# An antibody Fv against a *Geodia barretti* Orf172 domain protein

A helical lysine stood out at this site, its positive charge lying beside a stretch of alanine, leucine and isoleucine. The target was the bacteriophage T5 Orf172 DNA-binding domain-containing protein from *Geodia barretti*, possibly just one domain of it. All structures and binding effects here were computed, not measured, and could be mistaken.

Target sequence: MAKFVGKTLEEIAALPVFPEPEETDGGTVSAGGPGYVYFITESGHTSYFKVGRTVNPKIRAGNLQTGNPRELTMQAIEVPQMKVEDRLKEAMAAKYNRANGGKEWFSGNVAEAYNLFLAIVNAA

Starting Fv: VH: EVQLVESGGGLVQPGGSLRLSCAASGFTIDSQWMHWVRQAPGKGLEWVASILPVIDDTSYADSVKGRFTISADTSKNTAYLQMNSLRAEDTAVYYCARNLPVSPDEFEIPQPFGYWGQGTLVTVSS VL: DIQMTQSPSSLSASVGDRVTITCRASQSISNYLAWYQQKPGKAPKLLIYSASTLQSGVPSRFSGSRSGTDFTLTISSLQPEDFATYYCQQSKSFRVSTFGQGTKVEIK

This is the structural model for those sequences.
């Protein structure tokens, strides 16, 4: 059952960390188990956004910020199964174009995309 | 301006079929949860079915599972409710509805039905 | 499944009265509860969402509150146009929605 947990840097930094998913025998990392899904946009009036999953939102936000010259805004939701990320990426790819430079980023109406993010996560 | 307009209601015999339409304007339905809610004469509101068209994610009330099918045609911006094996207890006004949207600056997750159509009457009678 | 028990089923009140309608959820739904008003022959209209947030355009005489799994809709001073049926709805899950059975408010 999804739980909205953080938007500010302080809220994100205070979130509990979940264990990393275990590797399978084939070396593939399972996406199951509890953790977070997130919606990221750039501060200001941009049309770019990213969705993803993490067990540690603070570290993930920091890593993404290091590679991006614009300030990022993260909204994180605790989920019982991080595998919901697969449905998030499927929906975003069905509706939005991927950015040319950042393959995991999408372009489009950010407010609309955020509502789609919530629609999928809240239904899980 | 967001508008939802239901159509396709009418009189049908038990065991029959009917397809309801919900034509939407002022938004695109592909990324919105769309819902059907019915109200039997003199009775309360009953949720029937929901769809998120972009991924074809559907859900049904137990009372209609196996008999009703919710679908959407995003090219026509229209949701549908196919009703089969109709029974007298399916007699109701059928409304379509849409969730209230949330802005990126809000962290509350809205679940309420913020927009409703006018309804279309389905009567199942011999 | 989450059940919503709404009370009373009906009430009669005079213009100016304070009116209170309650809903009880069978399990915790946090603050994910909405209130609707429906007048005869019309579609429902959203009044309150997230237990206590007024929808735009709704008069301030309407308010909502939560105590655990008990939710209350209050009309502080009943007006003639408030003659209607009121429904609560749990909105914790988009997949499954549950309405209370309704409360008919009649003006004496």

Numbering runs sequentially along each chain. H: and L: mark the binder's heavy and light chains, and target residues have no prefix.

In the starting model, CDR-H1 met that lysine, Lys95, and reached Ala119 and Ala123. CDR-H2 lay against Arg87, Ala91, Leu116 and Ile120, CDR-H3 ran from Tyr114 and Leu118 to Phe4, and CDR-L3 touched Asn122 and Ala123. Each candidate was built on and compared with the reference, the best design up to that point.

## H:S31G

H:S31G was predicted to outperform the starting design and became the reference. H:Ser31 had packed against Lys95 and Leu116, whereas glycine only grazed them. The contacts did not explain the gain, though losing the side chain may have eased a tight fit.

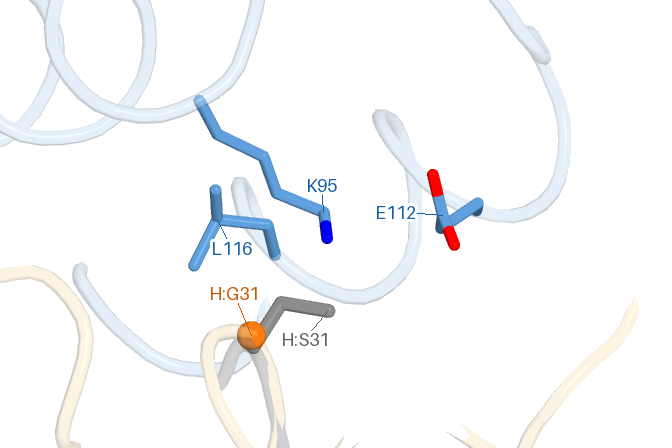
H:S31G near Lys95 and Leu116, with the old side chain gray, the new one orange and target residues blue. These views use one predicted model apiece and draw its polar contacts as dashes; the description keeps to bonds found in a majority of the models.

## H:I55T

With H:I55T introduced, predicted affinity fell sharply. H:Ile55 in CDR-H2 had rested on Ala91 and Ile120, and the variant could not be placed reliably. Threonine is smaller and more polar, probably a poor match for these nonpolar side chains.

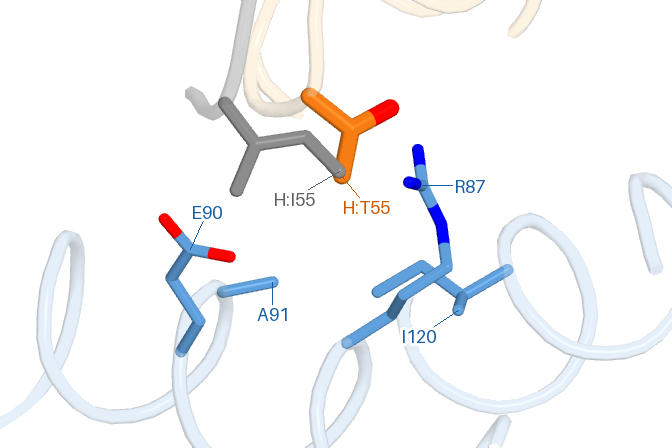
H:I55T near Ala91 and Ile120.

## H:G31W

Between the reference and the H:G31W variant, the better predicted binder was the reference, by far. Tryptophan replaced a glycine that just brushed Lys95 and Leu116, and no dependable complex emerged. The large ring may have had too little room.

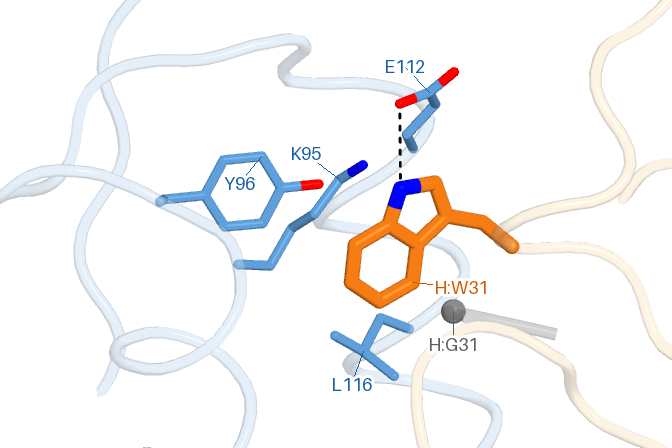
H:G31W near Lys95 and Leu116.

## H:W33H

H:W33H was predicted to underperform the reference badly. H:Trp33 in CDR-H1 had covered Ala119 and Ala123 and hydrogen-bonded to the Ala119 backbone. With histidine the binding mode was uncertain; its smaller, more polar ring probably could not do both jobs.

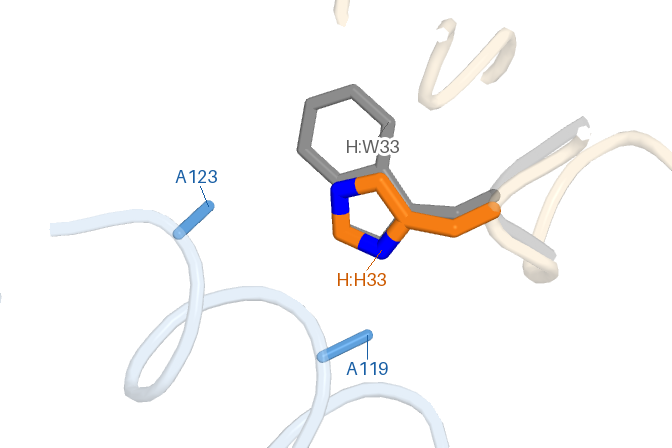
H:W33H near Ala119 and Ala123.

## H:G31F/L52I/V54Y

With H:G31F/L52I/V54Y introduced, modelled affinity dropped steeply. In the reference, H:Gly31 skimmed Lys95 and Leu116, H:Leu52 packed against Leu116 and Ile120, and H:Val54 touched Ala91. The candidate had no trustworthy placement. Two added rings could have crowded the helices, but no single substitution could be blamed.

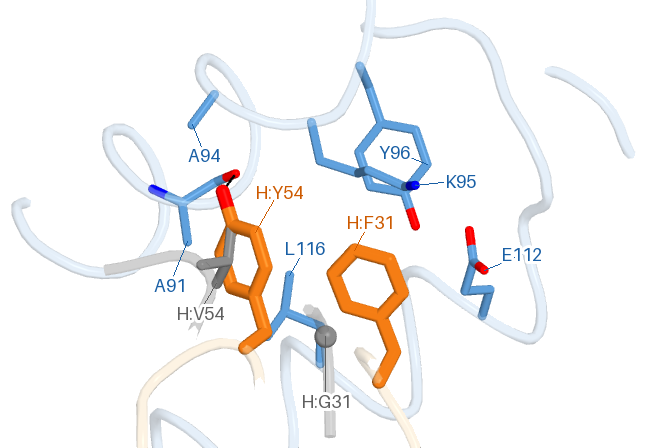
H:G31F and H:V54Y near Ala91, Lys95 and Leu116.

## H:L52S

The reference was a far better predicted binder than the H:L52S variant. H:Leu52 in CDR-H2 had spanned Leu116 and Ile120, and with serine the model settled on no clear arrangement. A short polar side chain presumably left that hydrophobic pair uncovered.

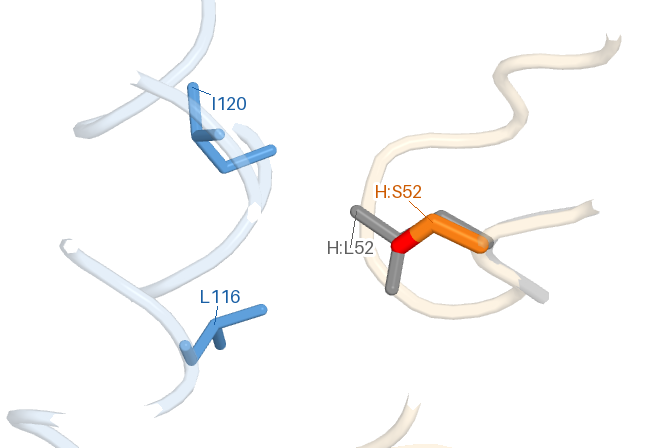
H:L52S overlaid on the reference pose, near Leu116 and Ile120.

## H:P104A

H:P104A fell far short of the reference in predicted binding. H:Pro104 in CDR-H3 had packed against Ala111 and Tyr114 while its backbone hydrogen-bonded to Gln75. The alanine variant could not be docked with confidence, perhaps because it offered less nonpolar surface and a looser backbone.

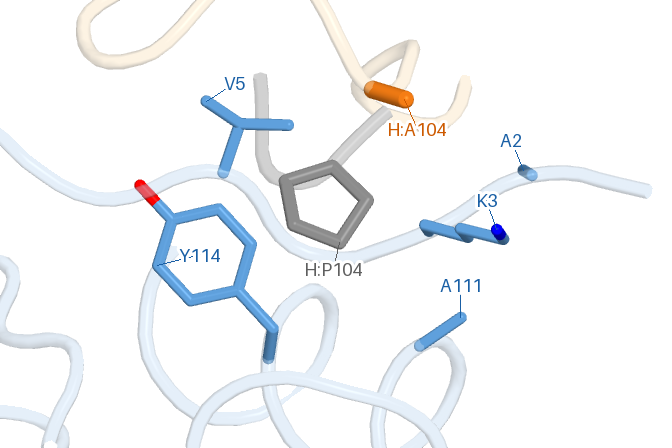
H:P104A near Ala111 and Tyr114.

## H:S103E

With H:S103E introduced, computed affinity declined sharply. H:Ser103 had made only glancing contact with Tyr114, yet glutamate left the complex poorly defined. So slight a contact explained little, though extra length or another negative charge may have disturbed the already acidic CDR-H3.

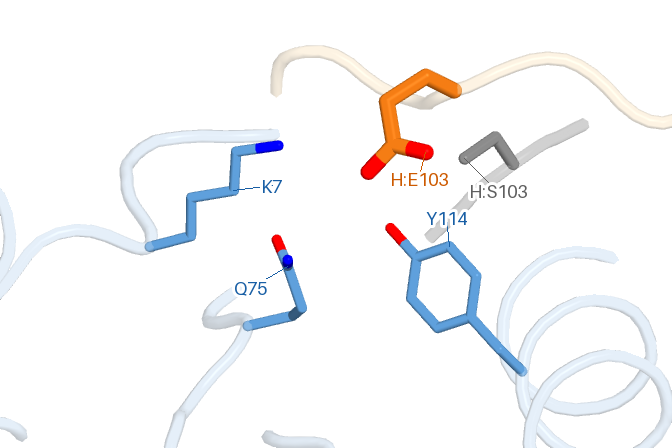
H:S103E overlaid on the reference pose, near Lys7, Gln75 and Tyr114.

## H:I55L

Of the reference and the H:I55L variant, the better predicted binder was the variant, which was carried forward. Leucine kept isoleucine's contacts with Ala91 and Ile120 and also packed against Arg87 and Glu90. Branching farther from the backbone probably let it reach the aliphatic parts of those charged residues.

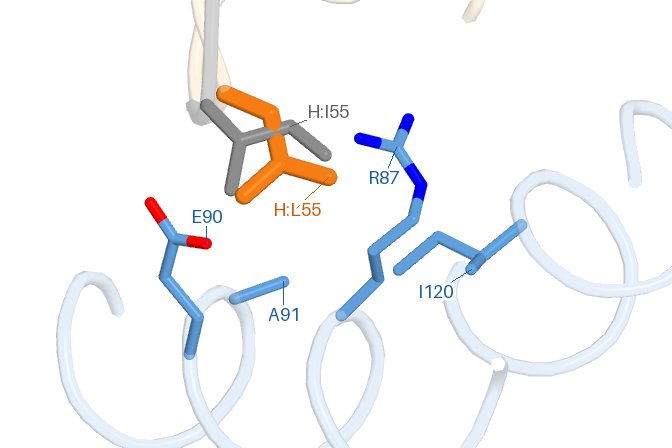
H:I55L near Arg87, Glu90, Ala91 and Ile120.

## H:F107N/E108P and L:S93N

H:F107N/E108P with L:S93N was predicted to outperform the reference, and all three substitutions were kept. H:Phe107 had contacted Phe4 and Lys7; asparagine retained only Phe4. H:Glu108 had scarcely reached Leu118, whereas proline nestled against Phe4, Ile77 and Leu118. H:Val102 also gained contact with Tyr114, while position L:93 made no steady contact before or after.

Placing a nonpolar ring on a hydrophobic patch was a plausible source of the gain, but none of the substitutions was tested alone.

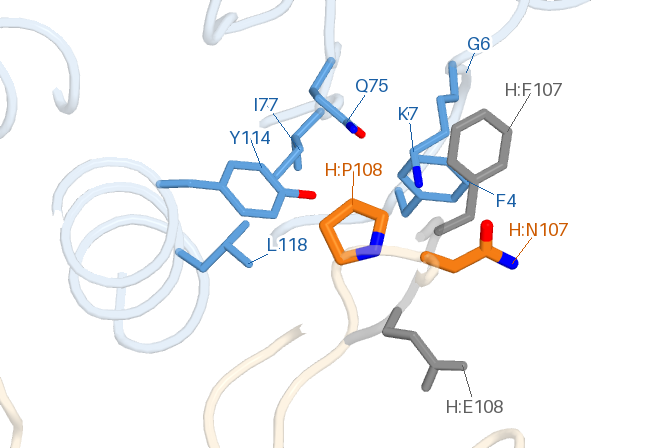
H:F107N/E108P near Phe4, Lys7, Ile77 and Leu118.

## H:P104V

With H:P104V introduced, predicted affinity held about steady, and proline stayed. In this reference H:Pro104 only brushed Lys7 and Gln75. Valine packed against His45, Val110 and Tyr114 and made a backbone hydrogen bond to Gln75, without a net benefit. Given the earlier alanine result, some nonpolar bulk may have mattered more than the ring itself.

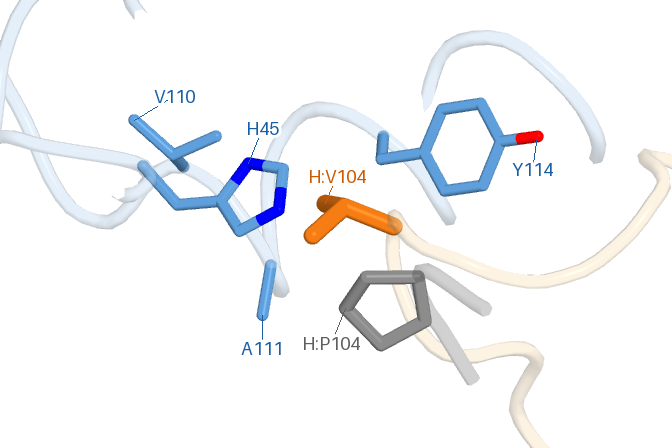
H:P104V near His45, Val110 and Tyr114.

## H:D30N/G31R/S103Q

Against the H:D30N/G31R/S103Q variant, the reference was much the better predicted binder. H:Asp30 had formed a salt bridge with Lys95, while H:Gly31 and H:Ser103 made only faint contacts. The variant found no convincing pose. Removing an acid and adding arginine beside Lys95 was probably unfavorable, although the glutamine could also have contributed.

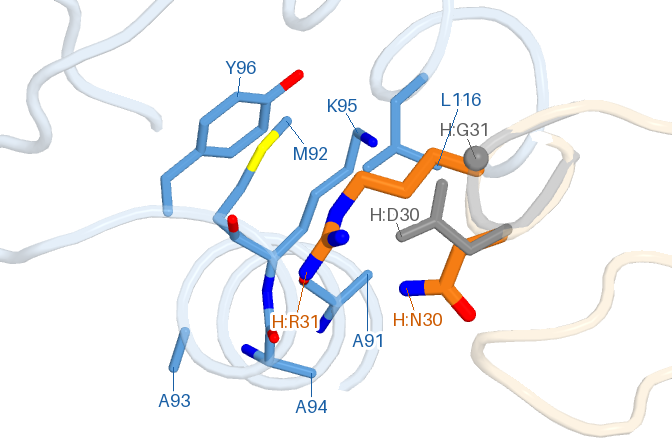
H:D30N/G31R overlaid on the reference pose, near Ala94, Lys95 and Leu116.

## H:T28I/G31Y/I109L

H:T28I/G31Y/I109L was predicted to trail the reference by a wide margin. Isoleucine gave up the hydrogen bond from H:Thr28 to Lys95. Tyrosine packed against Lys95 and Leu116, which glycine had only grazed, and H:Leu109 turned a faint contact with Asn122 into a backbone hydrogen bond.

Meanwhile, H:Asp30 lost its packing and salt bridge with Lys95, and H:Leu52 lost Leu116. The tyrosine may have displaced more valuable contacts, though its effect was not isolated.

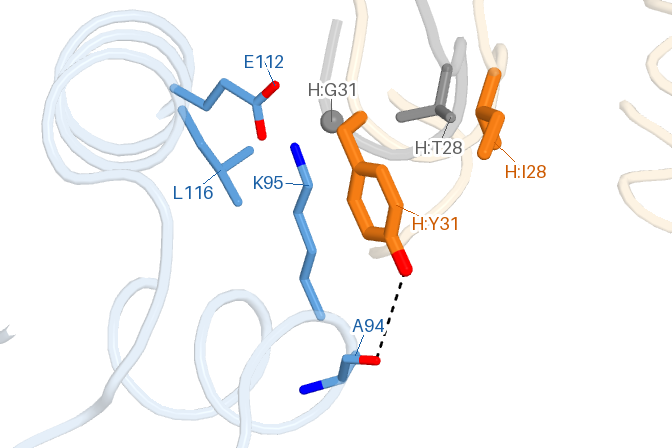
H:T28I/G31Y near Ala94, Lys95 and Leu116.

## H:W33Y/P108N/I109P

With H:W33Y/P108N/I109P introduced, predicted affinity fell. H:Tyr33 still covered Ala119 and Ala123 but lacked tryptophan's hydrogen bond. H:Asn108 kept Phe4 while losing Ile77 and Leu118, and H:Pro109, like isoleucine, hardly touched Asn122. Elsewhere, H:Val54 gained Ala94, and H:Asp105 traded its backbone hydrogen bond to Lys7 for a salt bridge. The losses at H:33, H:108 or both could account for the decline.

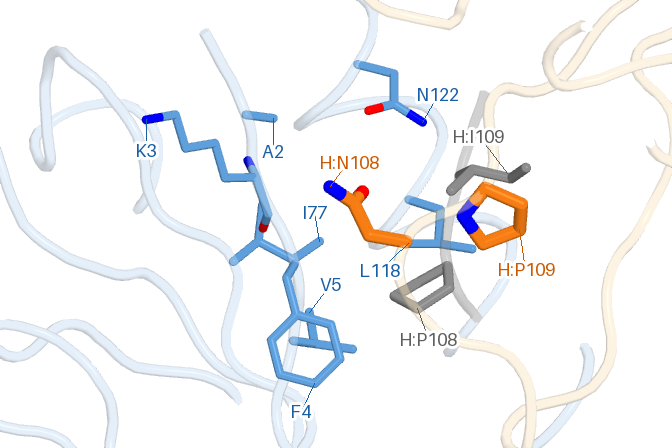
H:P108N/I109P near Phe4, Ile77, Leu118 and Asn122.

## H:V54K

Of the reference and the H:V54K variant, the reference was predicted to bind far better. H:Val54 had packed against Ala91, whereas lysine merely skimmed Ala91, Ala94 and Leu116. H:Thr28 lost its hydrogen bond to Lys95, H:Asp30 its packing there, and H:Leu52 its contact with Leu116.

New contacts from H:Leu52 to Ala119, H:Pro104 to Val110 and H:Glu106 to Gln75 did not compensate. A long cation on this nonpolar surface near Lys95 probably shifted the binder.

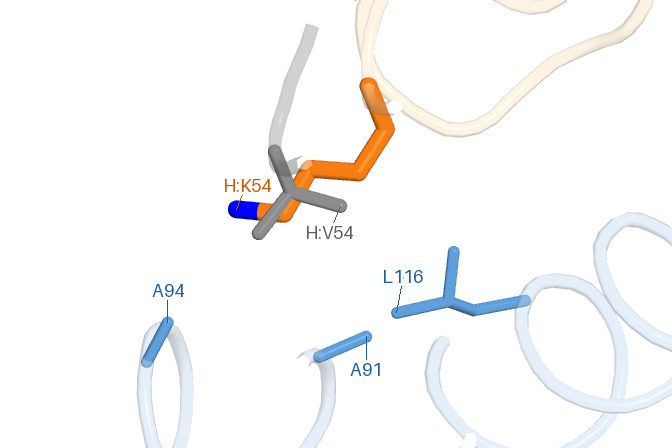
H:V54K near Ala91, Ala94 and Leu116.

## H:L52F

H:L52F was predicted to bind far more weakly than the reference. Leucine had fitted against Leu116 and Ile120, but phenylalanine gave no reliable complex. Together with the serine result, this suggested that the site required the right size and shape as well as hydrophobicity.

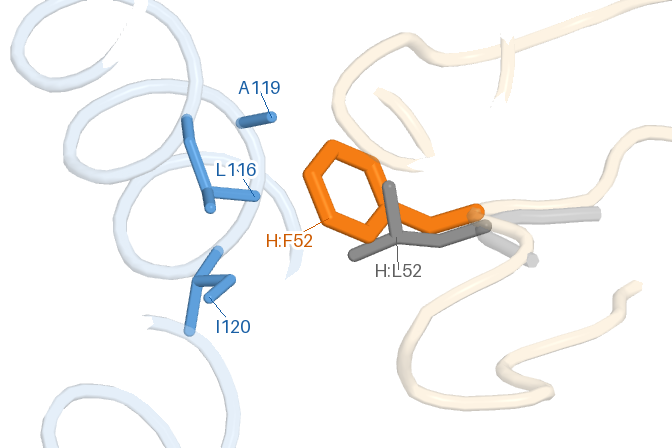
H:L52F overlaid on the reference pose, near Leu116, Ala119 and Ile120.

## The best design

The best design carried H:S31G/I55L/F107N/E108P and L:S93N. It was predicted to bind far better than the starting Fv, with a confidently modelled interface.

Final Fv: VH: EVQLVESGGGLVQPGGSLRLSCAASGFTIDGQWMHWVRQAPGKGLEWVASILPVLDDTSYADSVKGRFTISADTSKNTAYLQMNSLRAEDTAVYYCARNLPVSPDENPIPQPFGYWGQGTLVTVSS VL: DIQMTQSPSSLSASVGDRVTITCRASQSISNYLAWYQQKPGKAPKLLIYSASTLQSGVPSRFSGSRSGTDFTLTISSLQPEDFATYYCQQSKNFRVSTFGQGTKVEIK

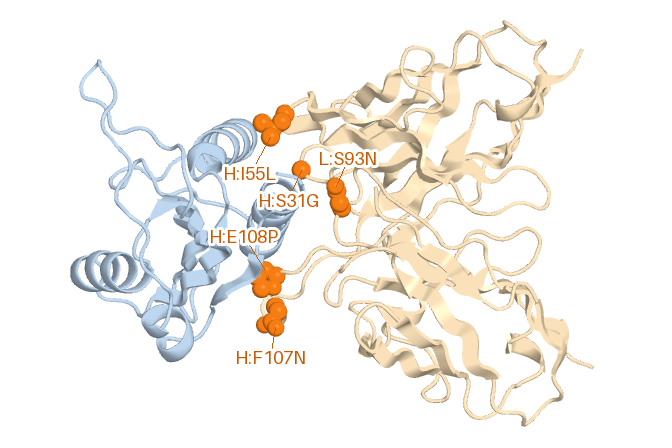
The final complex, with the target pale blue, the binder pale orange and side chains that differ from the start as orange spheres.

## What the target wants from a binder

The predictions favored compact aliphatic side chains against the helices: H:Leu52 on Leu116 and Ile120, H:Val54 on Ala91, and H:Leu55 reaching from Ile120 to Arg87. Tryptophan suited H:33, combining coverage of Ala119 and Ala123 with a hydrogen bond to the target backbone. Polar partners bordered this core, with H:Thr28 and H:Asp30 at Lys95 and H:Asp57 at Arg87. Glycine was preferred at H:31.

In CDR-H3, the models favored a small residue at H:103 and proline or valine at H:104. H:Val102 covered Tyr114 and Leu118, and H:Pro108 covered Phe4, Ile77 and Leu118, although the case for that proline rested on combined substitutions.

The predictions argued against bulk at H:31, positive charge near Lys95, small polar residues at H:52 or H:55, phenylalanine at H:52 and histidine at H:33. Extra contacts did not ensure better predicted binding, particularly when those with Lys95 and Leu116 were disturbed.